# Shaping a nanobody against a RES superfamily protein

The target is a RES superfamily protein from Solitalea, or possibly one domain of it.

Target sequence: MNIYRISRNPVINNASVEGRWNLGGSYVKYASESRALACMENLVHMGGILPSADYYLLTIELPANYSCLVLKEDQLPKNWRTNLYYTRRLGDDWYEANESLILQVPSCVMSDEYNFLIHAKHEQFQQVRFKTTPFAFDFRVF

The site centres on a helical stretch, where the target's Tyr85, Tyr86 and Leu90 lie beside the charged Arg89 and Asp93. A nearby strand adds Leu69 and Leu71, and a loop supplies Gln75, Pro77 and Lys78.

The binder is a 112-residue nanobody (VHH), which starts as: EVQLVESGGGLVQAGGSLRLSCVASGITISKRFMAWYRQPPGNERDWVATIFSSFKEYADSVKGRFTVSRDNAKNTLYLQMNSLEPEDTATYYCWDFRRQIWGQGTLVTVSS

The two are predicted to dock like this:
Amino acid sequence: MNIYRISRNPVINNASVEGRWNLGGSYVKYASESRALACMENLVHMGGILPSADYYLLTIELPANYSCLVLKEDQLPKNWRTNLYYTRRLGDDWYEANESLILQVPSCVMSDEYNFLIHAKHEQFQQVRFKTTPFAFDFRVF
Amino acid sequence: EVQLVESGGGLVQAGGSLRLSCVASGITISKRFMAWYRQPPGNERDWVATIFSSFKEYADSVKGRFTVSRDNAKNTLYLQMNSLEPEDTATYYCWDFRRQIWGQGTLVTVSS
Repeated sequence: MNIYRISRNPVINNASVEGRWNLGGSYVKYASESRALACMENLVHMGGILPSADYYLLTIELPANYSCLVLKEDQLPKNWRTNLYYTRRLGDDWYEANESLILQVPSCVMSDEYNFLIHAKHEQFQQVRFKTTPFAFDFRVF
Repeated sequence: EVQLVESGGGLVQAGGSLRLSCVASGITISKRFMAWYRQPPGNERDWVATIFSSFKEYADSVKGRFTVSRDNAKNTLYLQMNSLEPEDTATYYCWDFRRQIWGQGTLVTVSS
């Protein structure tokens, strides 16, 4: 199964800054179920400005038997999109338990689509394969 | 193997109090991310309260009236419900995040 990350830094095994579902310093990276969603997840933070920096598409191949904890939107408080304290603690509980490679979470950007947190300290991380290719945003979306 | 069993529901007059229990087996509840939900008749399941480690969070509609807690020695999660209102009428469920399991629920009916 493939998941996708668009970023300026094509490294997924280092510590991360604080995100919606993780505390700062955690060894997690975010990917999306599709390239289109990965693109949208970047665009919402760009303020309508075409970036001058280089971006990369990471095509991330998960092992066939990857362990996954699936979080569905109906298992969250209705205000979860703005309650970052809650989502960070939930994600940290998953991270500290280290019982699955993946936490699959609802996208805040696109309803009924999913993002994936990849646990770089989980034993199955060694089976994850990565391919990096250059990525250019289409200027018309800005 | 892993089970959550709620109890303590019943009929109560508005303004009254109830204490719900959720007894866990097959898991140790200490420090786990667990929550209470409720499903009013004919409606969707709504989040009520969450406990994780020493932290607690509540839905705005129950804040100040409900308290979530746990007794690690009894492996039991509690929901103390005070100042009950007719709109609190629902089946109450406990939920464990890591195992993605629900209890069977306990019915609370608040009469005016």

Its three binding loops, CDR1, CDR2 and CDR3, all meet the target, as does part of its framework. Numbering is sequential along each chain and follows no antibody scheme. All structures and effects described here come from computation, and none from laboratory measurement. Each mutant is made from, and compared with, the best design so far, called the current lead.

## 1. F33L and K56T

Problem: What happens when the starting nanobody takes F33L in CDR1 and K56T in CDR2?

Solution: The predicted effect is positive, and this mutant becomes the current lead. Leu33 keeps the phenylalanine's contacts with target Leu90 and Asp93 but gives up Tyr86 and Arg89, while binder Phe52 and Glu57 now reach target Tyr86. Position 56 has no stable partner before or after. These contacts do not clearly explain the gain.

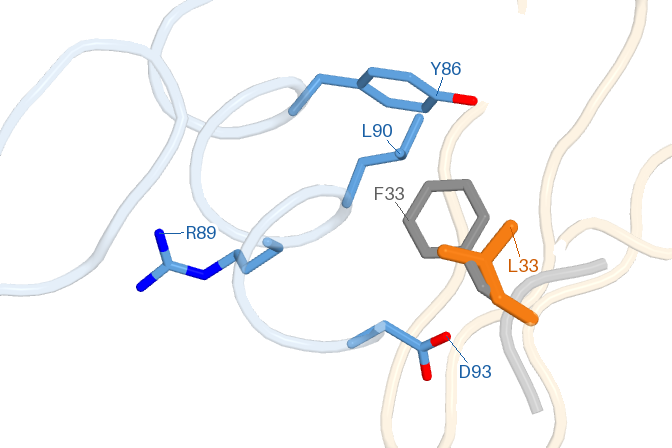
F33L is shown near target Tyr86, Arg89, Leu90 and Asp93, with the old side chain gray, the new one orange and the target's residues blue. Here and below, any dashes link polar atoms that lie close in one sampled model; the discussion ignores those that don't recur across predictions.

## 2. T50F and F52Y

Problem: Within CDR2, T50F adds an aromatic ring and F52Y adds a hydroxyl. How does the mutant rank?

Solution: It ranks higher, and both replacements are carried forward. Thr50 hydrogen-bonds to target Tyr86; Phe50 trades that bond for broader packing across Tyr85, Tyr86 and Arg89. Tyr52 leaves target Tyr86, stays against Arg89, and hydrogen-bonds to Asp92 and the backbone of Asp93. A ring plausibly suits the tyrosine patch and a hydroxyl the acidic one, but their contributions cannot be separated.

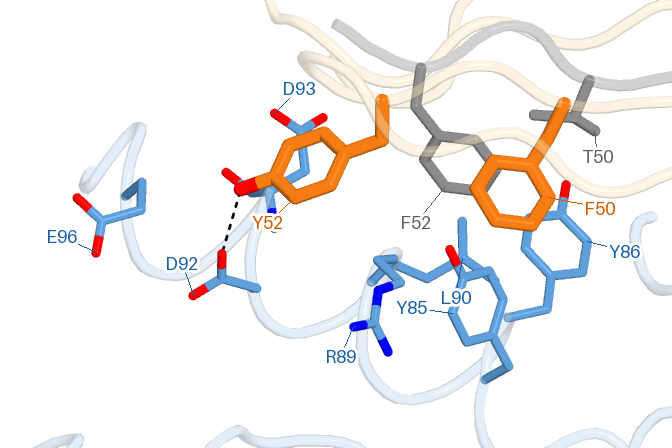
T50F and F52Y are shown with target Tyr85, Tyr86, Arg89, Asp92 and Asp93.

## 3. F50G and R98P

Problem: What follows from F50G in CDR2 together with R98P in CDR3?

Solution: Predicted affinity is far lower. Glycine has no side chain to replace the packing of Phe50 on target Tyr85, Tyr86 and Arg89. Pro98 only grazes the surface, losing the arginine's salt bridge to target Asp93. Either loss could be costly, and both replacements may also disturb the backbone.

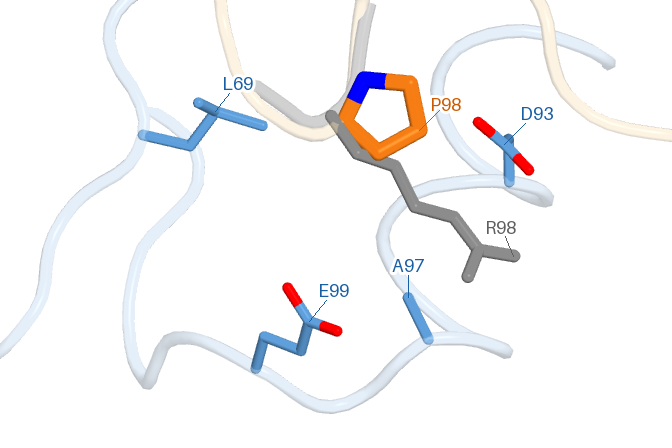
R98P is shown with target Leu69, Asp93, Ala97 and Glu99.

## 4. R32M and Y52K

Problem: R32M removes a positive charge from CDR1, and Y52K places one in CDR2. What is the result?

Solution: The mutant underperforms by a wide margin in silico. Lys52 forms a salt bridge with target Asp93, but the tyrosine's hydrogen bonds and its packing along Arg89, Asp92 and Asp93 disappear. Binder position 32 has little or no contact in either form, so the likelier reading is that a charge pair cannot make up for Tyr52.

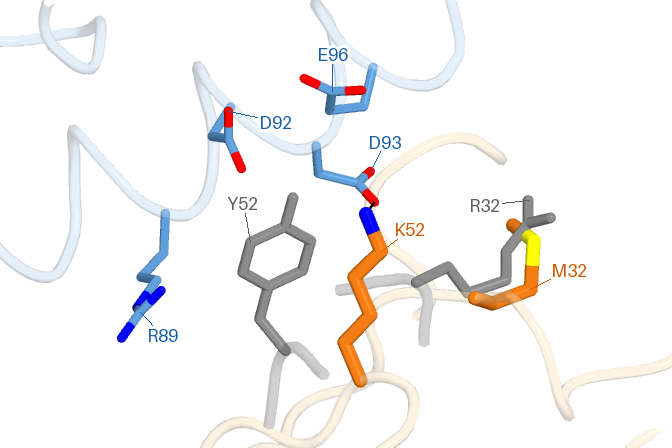
Y52K and R32M appear with target Arg89, Asp92, Asp93 and Glu96.

## 5. L33F and F50I

Problem: L33F returns a ring to CDR1 while F50I takes one from CDR2. Where does the balance fall?

Solution: The ranking is about the same, and the current lead stays. Phe33 contacts the same target residues as Leu33 now does. Ile50 holds target Tyr86 but lets go of Tyr85 and Arg89, while binder Asp46 and Tyr52 gain hydrogen bonds to the target backbone. Both replacements may be tolerated, or their effects may cancel.

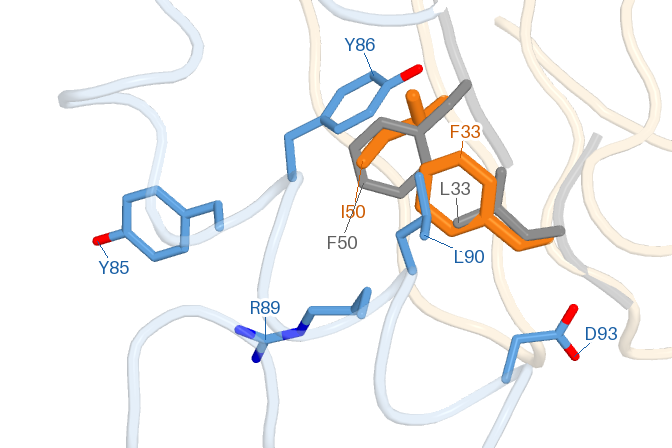
L33F and F50I are drawn with target Tyr85, Tyr86, Arg89, Leu90 and Asp93.

## 6. R32K and E57D

Problem: R32K in CDR1 and E57D in CDR2 both preserve charge. Does the ranking move?

Solution: The predicted effect is roughly neutral, and neither is kept. Lys32, like the arginine, only brushes target Asp93. The shorter Asp57 still rests on target Tyr85 but loses the glutamate's hydrogen bond to Asn83, which suggests that this bond is dispensable.

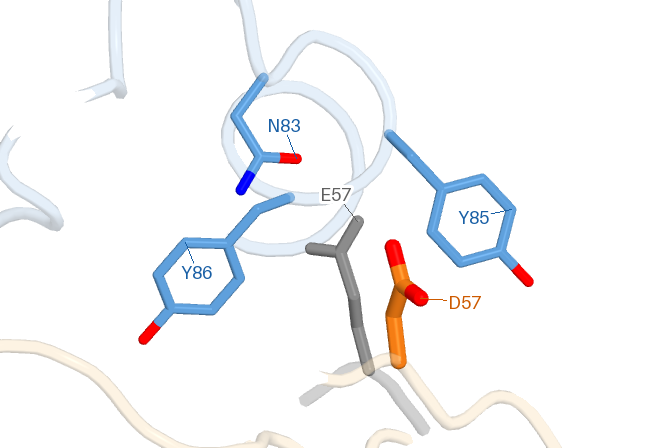
E57D is shown with target Asn83, Tyr85 and Tyr86.

## 7. F50I and Y52N

Problem: How does the nanobody fare with two smaller CDR2 side chains, F50I and Y52N?

Solution: It ranks far lower. Ile50 again reaches only target Tyr86, and Asn52 makes no lasting contact where the tyrosine spans target Arg89, Asp92 and Asp93. Since Ile50 is tolerated in mutant 5, albeit alongside Phe33, the short reach of Asn52 is the more probable cause.

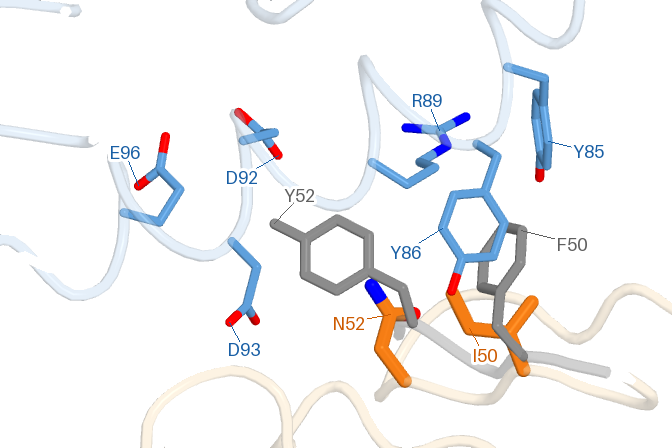
Y52N and F50I appear with target Tyr85, Tyr86, Arg89, Asp92 and Asp93.

## 8. A35V and Y52F

Problem: A35V enlarges a CDR1 side chain, and Y52F removes a hydroxyl from CDR2. What is the effect?

Solution: The predicted effect is strongly negative. Phe52 still lies against target Arg89 and Asp93 but cannot make the tyrosine's hydrogen bonds. Val35, like alanine, scarcely meets target Tyr86. The missing hydroxyl is a likely cause, although binder Trp95 also loses target Leu71 and Leu90, so crowding by valine may contribute.

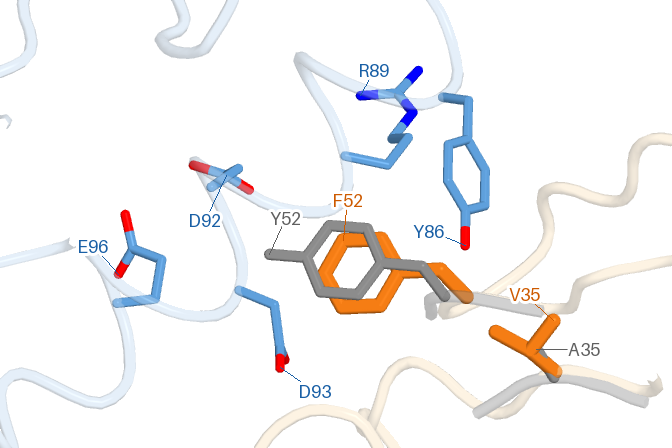
Y52F and A35V are shown with target Tyr86, Arg89, Asp92 and Asp93.

## 9. W95G and R98L

Problem: What happens when CDR3 receives both W95G and R98L?

Solution: Predicted affinity is much lower. Gly95 loses the tryptophan's packing on target Leu71, Gln75 and Leu90. Leu98 settles against target Leu69, Leu71, Leu90 and Trp94, but the arginine's salt bridge is gone and binder Asp96 now sits close to target Asp93. The interface appears to rearrange, and its new hydrophobic contacts may be too little to offset the lost ring and the neighbouring negative charges.

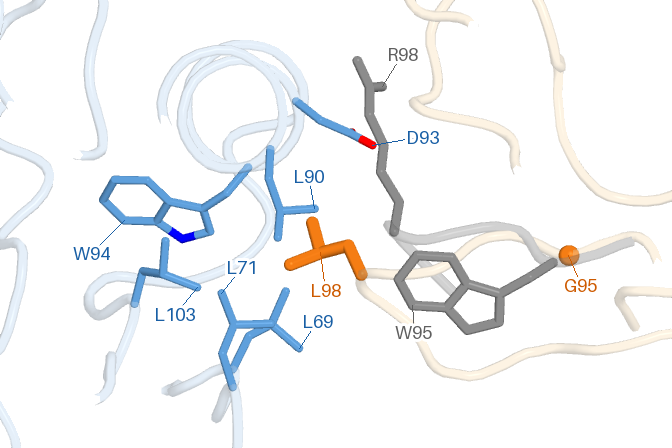
R98L and W95G are shown with target Leu69, Leu71, Leu90, Asp93 and Trp94, with the old binder laid onto the new pose.

## 10. L33E and R98Y

Problem: How does the combination of L33E in CDR1 and R98Y in CDR3 perform?

Solution: It underperforms severely in silico. The mutant cannot be placed reliably on the target, so its contacts are unknown. In the current lead, both Leu33 and Arg98 touch target Asp93. Putting an acid beside that aspartate while removing its positive partner would plausibly be unfavorable.

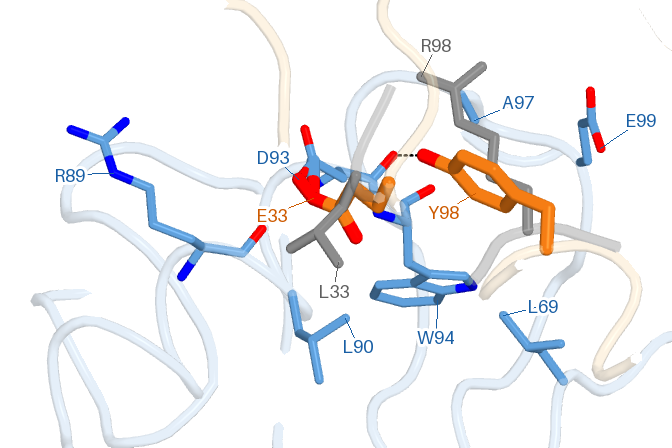
R98Y and L33E are drawn with target Arg89, Leu90, Asp93, Ala97 and Glu99.

## 11. L33F and F97W

Problem: L33F in CDR1 and F97W in CDR3 both add bulk. What does that do?

Solution: Predicted affinity is higher, making this mutant the current lead. Trp97 keeps the phenylalanine's contacts with target Leu69, Leu71, Leu90 and Asp93, exchanges Trp94 for Leu103, and hydrogen-bonds to the backbone of Leu90. Binder Arg98 gains a salt bridge to target Glu99, and binder Gln100 a hydrogen bond to the backbone of target Val70. Phe33 matches the leucine's contacts, so tryptophan's larger ring and NH donor offer the likelier explanation, though F97W is not tested alone.

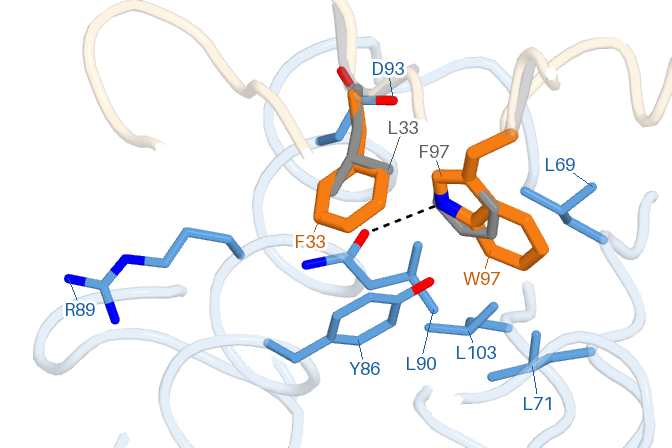
F97W and L33F appear with target Leu69, Leu71, Tyr86, Leu90, Asp93 and Leu103.

## 12. R32P and F33Y

Problem: What comes of the adjacent CDR1 replacements R32P and F33Y?

Solution: The mutant ranks far below the current lead, and the contacts do not show why. Tyr33 meets target Tyr86, Arg89, Leu90 and Asp93 just as Phe33 does, and binder position 32 remains marginal. Proline may strain the loop, or the new hydroxyl may be buried without a partner.

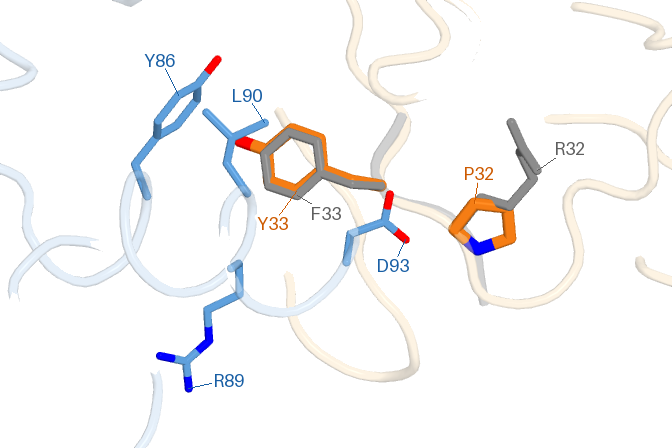
F33Y and R32P are shown with target Tyr86, Arg89, Leu90 and Asp93.

## 13. F55Y and E57N

Problem: In CDR2, F55Y adds a hydroxyl and E57N removes a charge. How does the mutant compare?

Solution: It performs about equally in silico and is not adopted. The ring at position 55 shifts from target Tyr85 to Arg89. Asn57 stays on target Tyr85 but lacks the glutamate's hydrogen bond to Asn83. As in mutant 6, that bond seems to matter little, though new contacts from the binder's framework could mask a small cost.

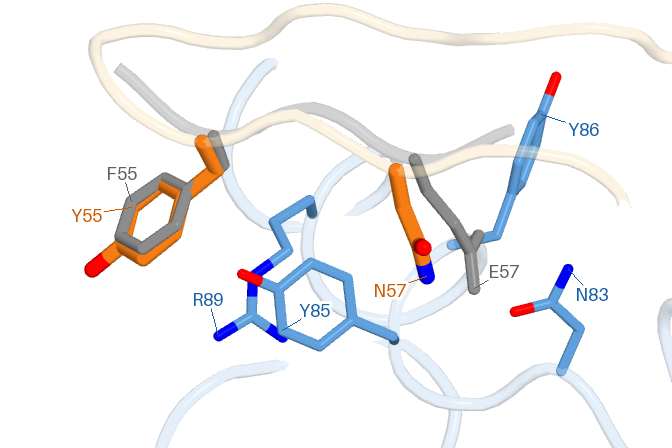
E57N and F55Y are drawn with target Asn83, Tyr85, Tyr86 and Arg89.

## 14. F33T and F55L

Problem: What is the effect of exchanging two rings through F33T in CDR1 and F55L in CDR2?

Solution: The predicted effect is negative and large. Thr33 retains only target Asp93, giving up Tyr86, Arg89 and Leu90. Leu55 loses target Tyr85 and hardly reaches Arg89, and binder Phe50 also parts from that tyrosine. Thinner coverage of the helix probably explains the drop, with either replacement potentially responsible.

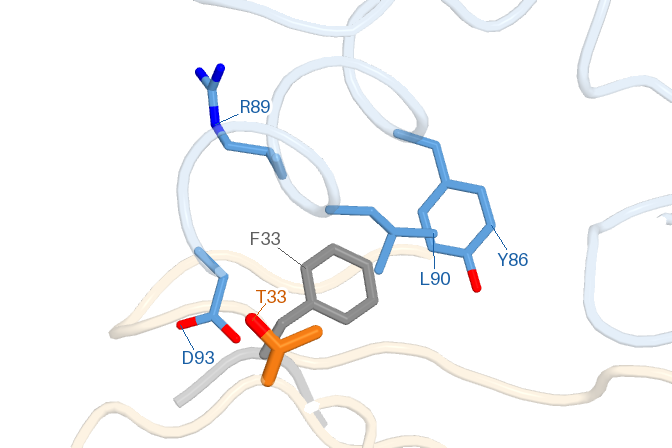
F33T is shown with target Tyr86, Arg89, Leu90 and Asp93.

## 15. Y52H and Q100E

Problem: Where does a mutant with Y52H in CDR2 and Q100E in CDR3 rank?

Solution: It ranks lower. His52 preserves the tyrosine's packing on target Arg89, Asp92 and Asp93, but not its hydrogen bond to Asp92. Glu100 loses the glutamine's hydrogen bonds to target Gln75 and the Val70 backbone, perhaps because a carboxylate cannot donate one. Either loss may account for the decline.

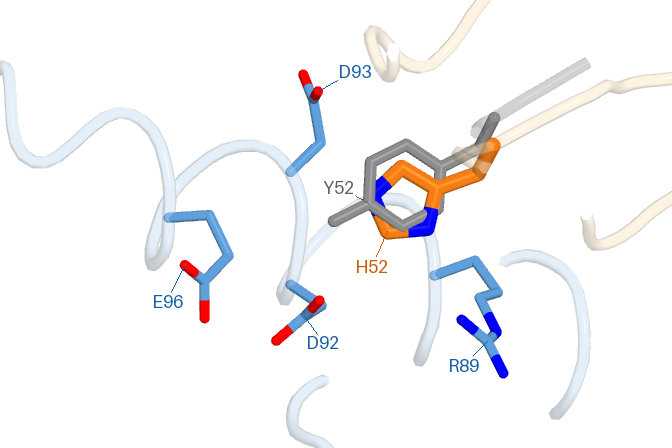
Y52H appears with target Arg89, Asp92, Asp93 and Glu96.

## 16. F33M and Y52N

Problem: What results from F33M in CDR1 paired with Y52N in CDR2?

Solution: Predicted affinity is far lower. Met33 keeps target Arg89, Leu90 and Asp93 but loses Tyr86, along with the hydrogen bond from its own backbone to Asp93. Asn52 again finds no steady partner. The parallel with mutant 7 points toward the loss of Tyr52, though methionine may add to the cost.

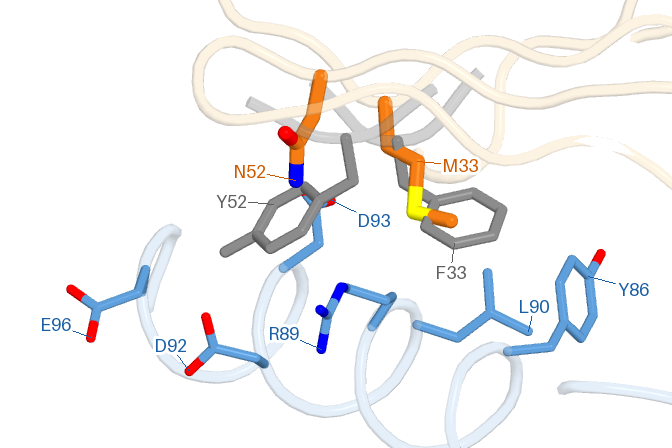
F33M and Y52N are shown with target Tyr86, Arg89, Leu90, Asp92 and Asp93.

## What this target wants from a binder

The best design overall is mutant 11, which ranks far higher than the start and has a confidently predicted interface. It carries T50F, F52Y, K56T and F97W, with position 33 back at phenylalanine.

Final sequence: EVQLVESGGGLVQAGGSLRLSCVASGITISKRFMAWYRQPPGNERDWVAFIYSSFTEYADSVKGRFTVSRDNAKNTLYLQMNSLEPEDTATYYCWDWRRQIWGQGTLVTVSS

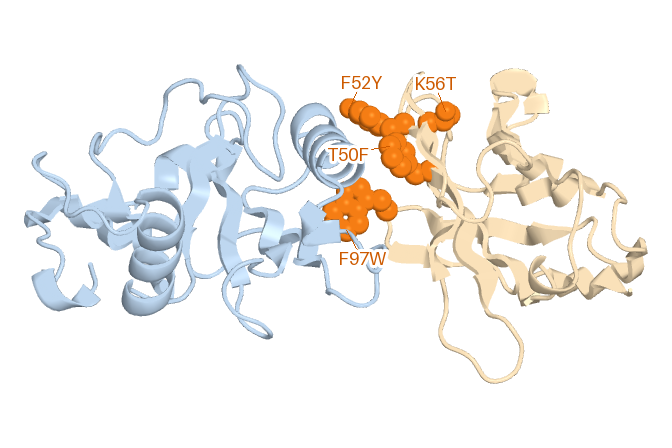
The whole final complex is shown with the target pale blue, the binder pale orange and the side chains that differ from the start as orange spheres.

The predictions favor large hydrophobic side chains along the target's helix, with hydrogen-bond donors and positive charge facing its acids. Binder position 52 does best as tyrosine, whose ring lies on target Arg89 while its hydroxyl can reach Asp92. Position 33 suits phenylalanine or leucine over target Leu90. Position 50 suits phenylalanine against target Tyr85 and Tyr86, with isoleucine tolerated alongside binder Phe33.

In CDR3, the favored set is Trp95 against target Gln75 and Leu90, Trp97 in the leucine cluster, Arg98 paired with target Asp93 and Glu99, and Gln100 bonded to target Val70 and Gln75. The binder's framework residues Tyr37, Asp46 and Trp47 hold the target loop but are never varied. Binder positions 32, 55 and 57 appear to accept conservative replacements.

The predictions disfavor designs that replace Tyr52, put glycine at 50 or 95, give up Arg98, or place a polar or acidic side chain at 33. Because every mutant carries two replacements, these preferences remain inferences from pairs.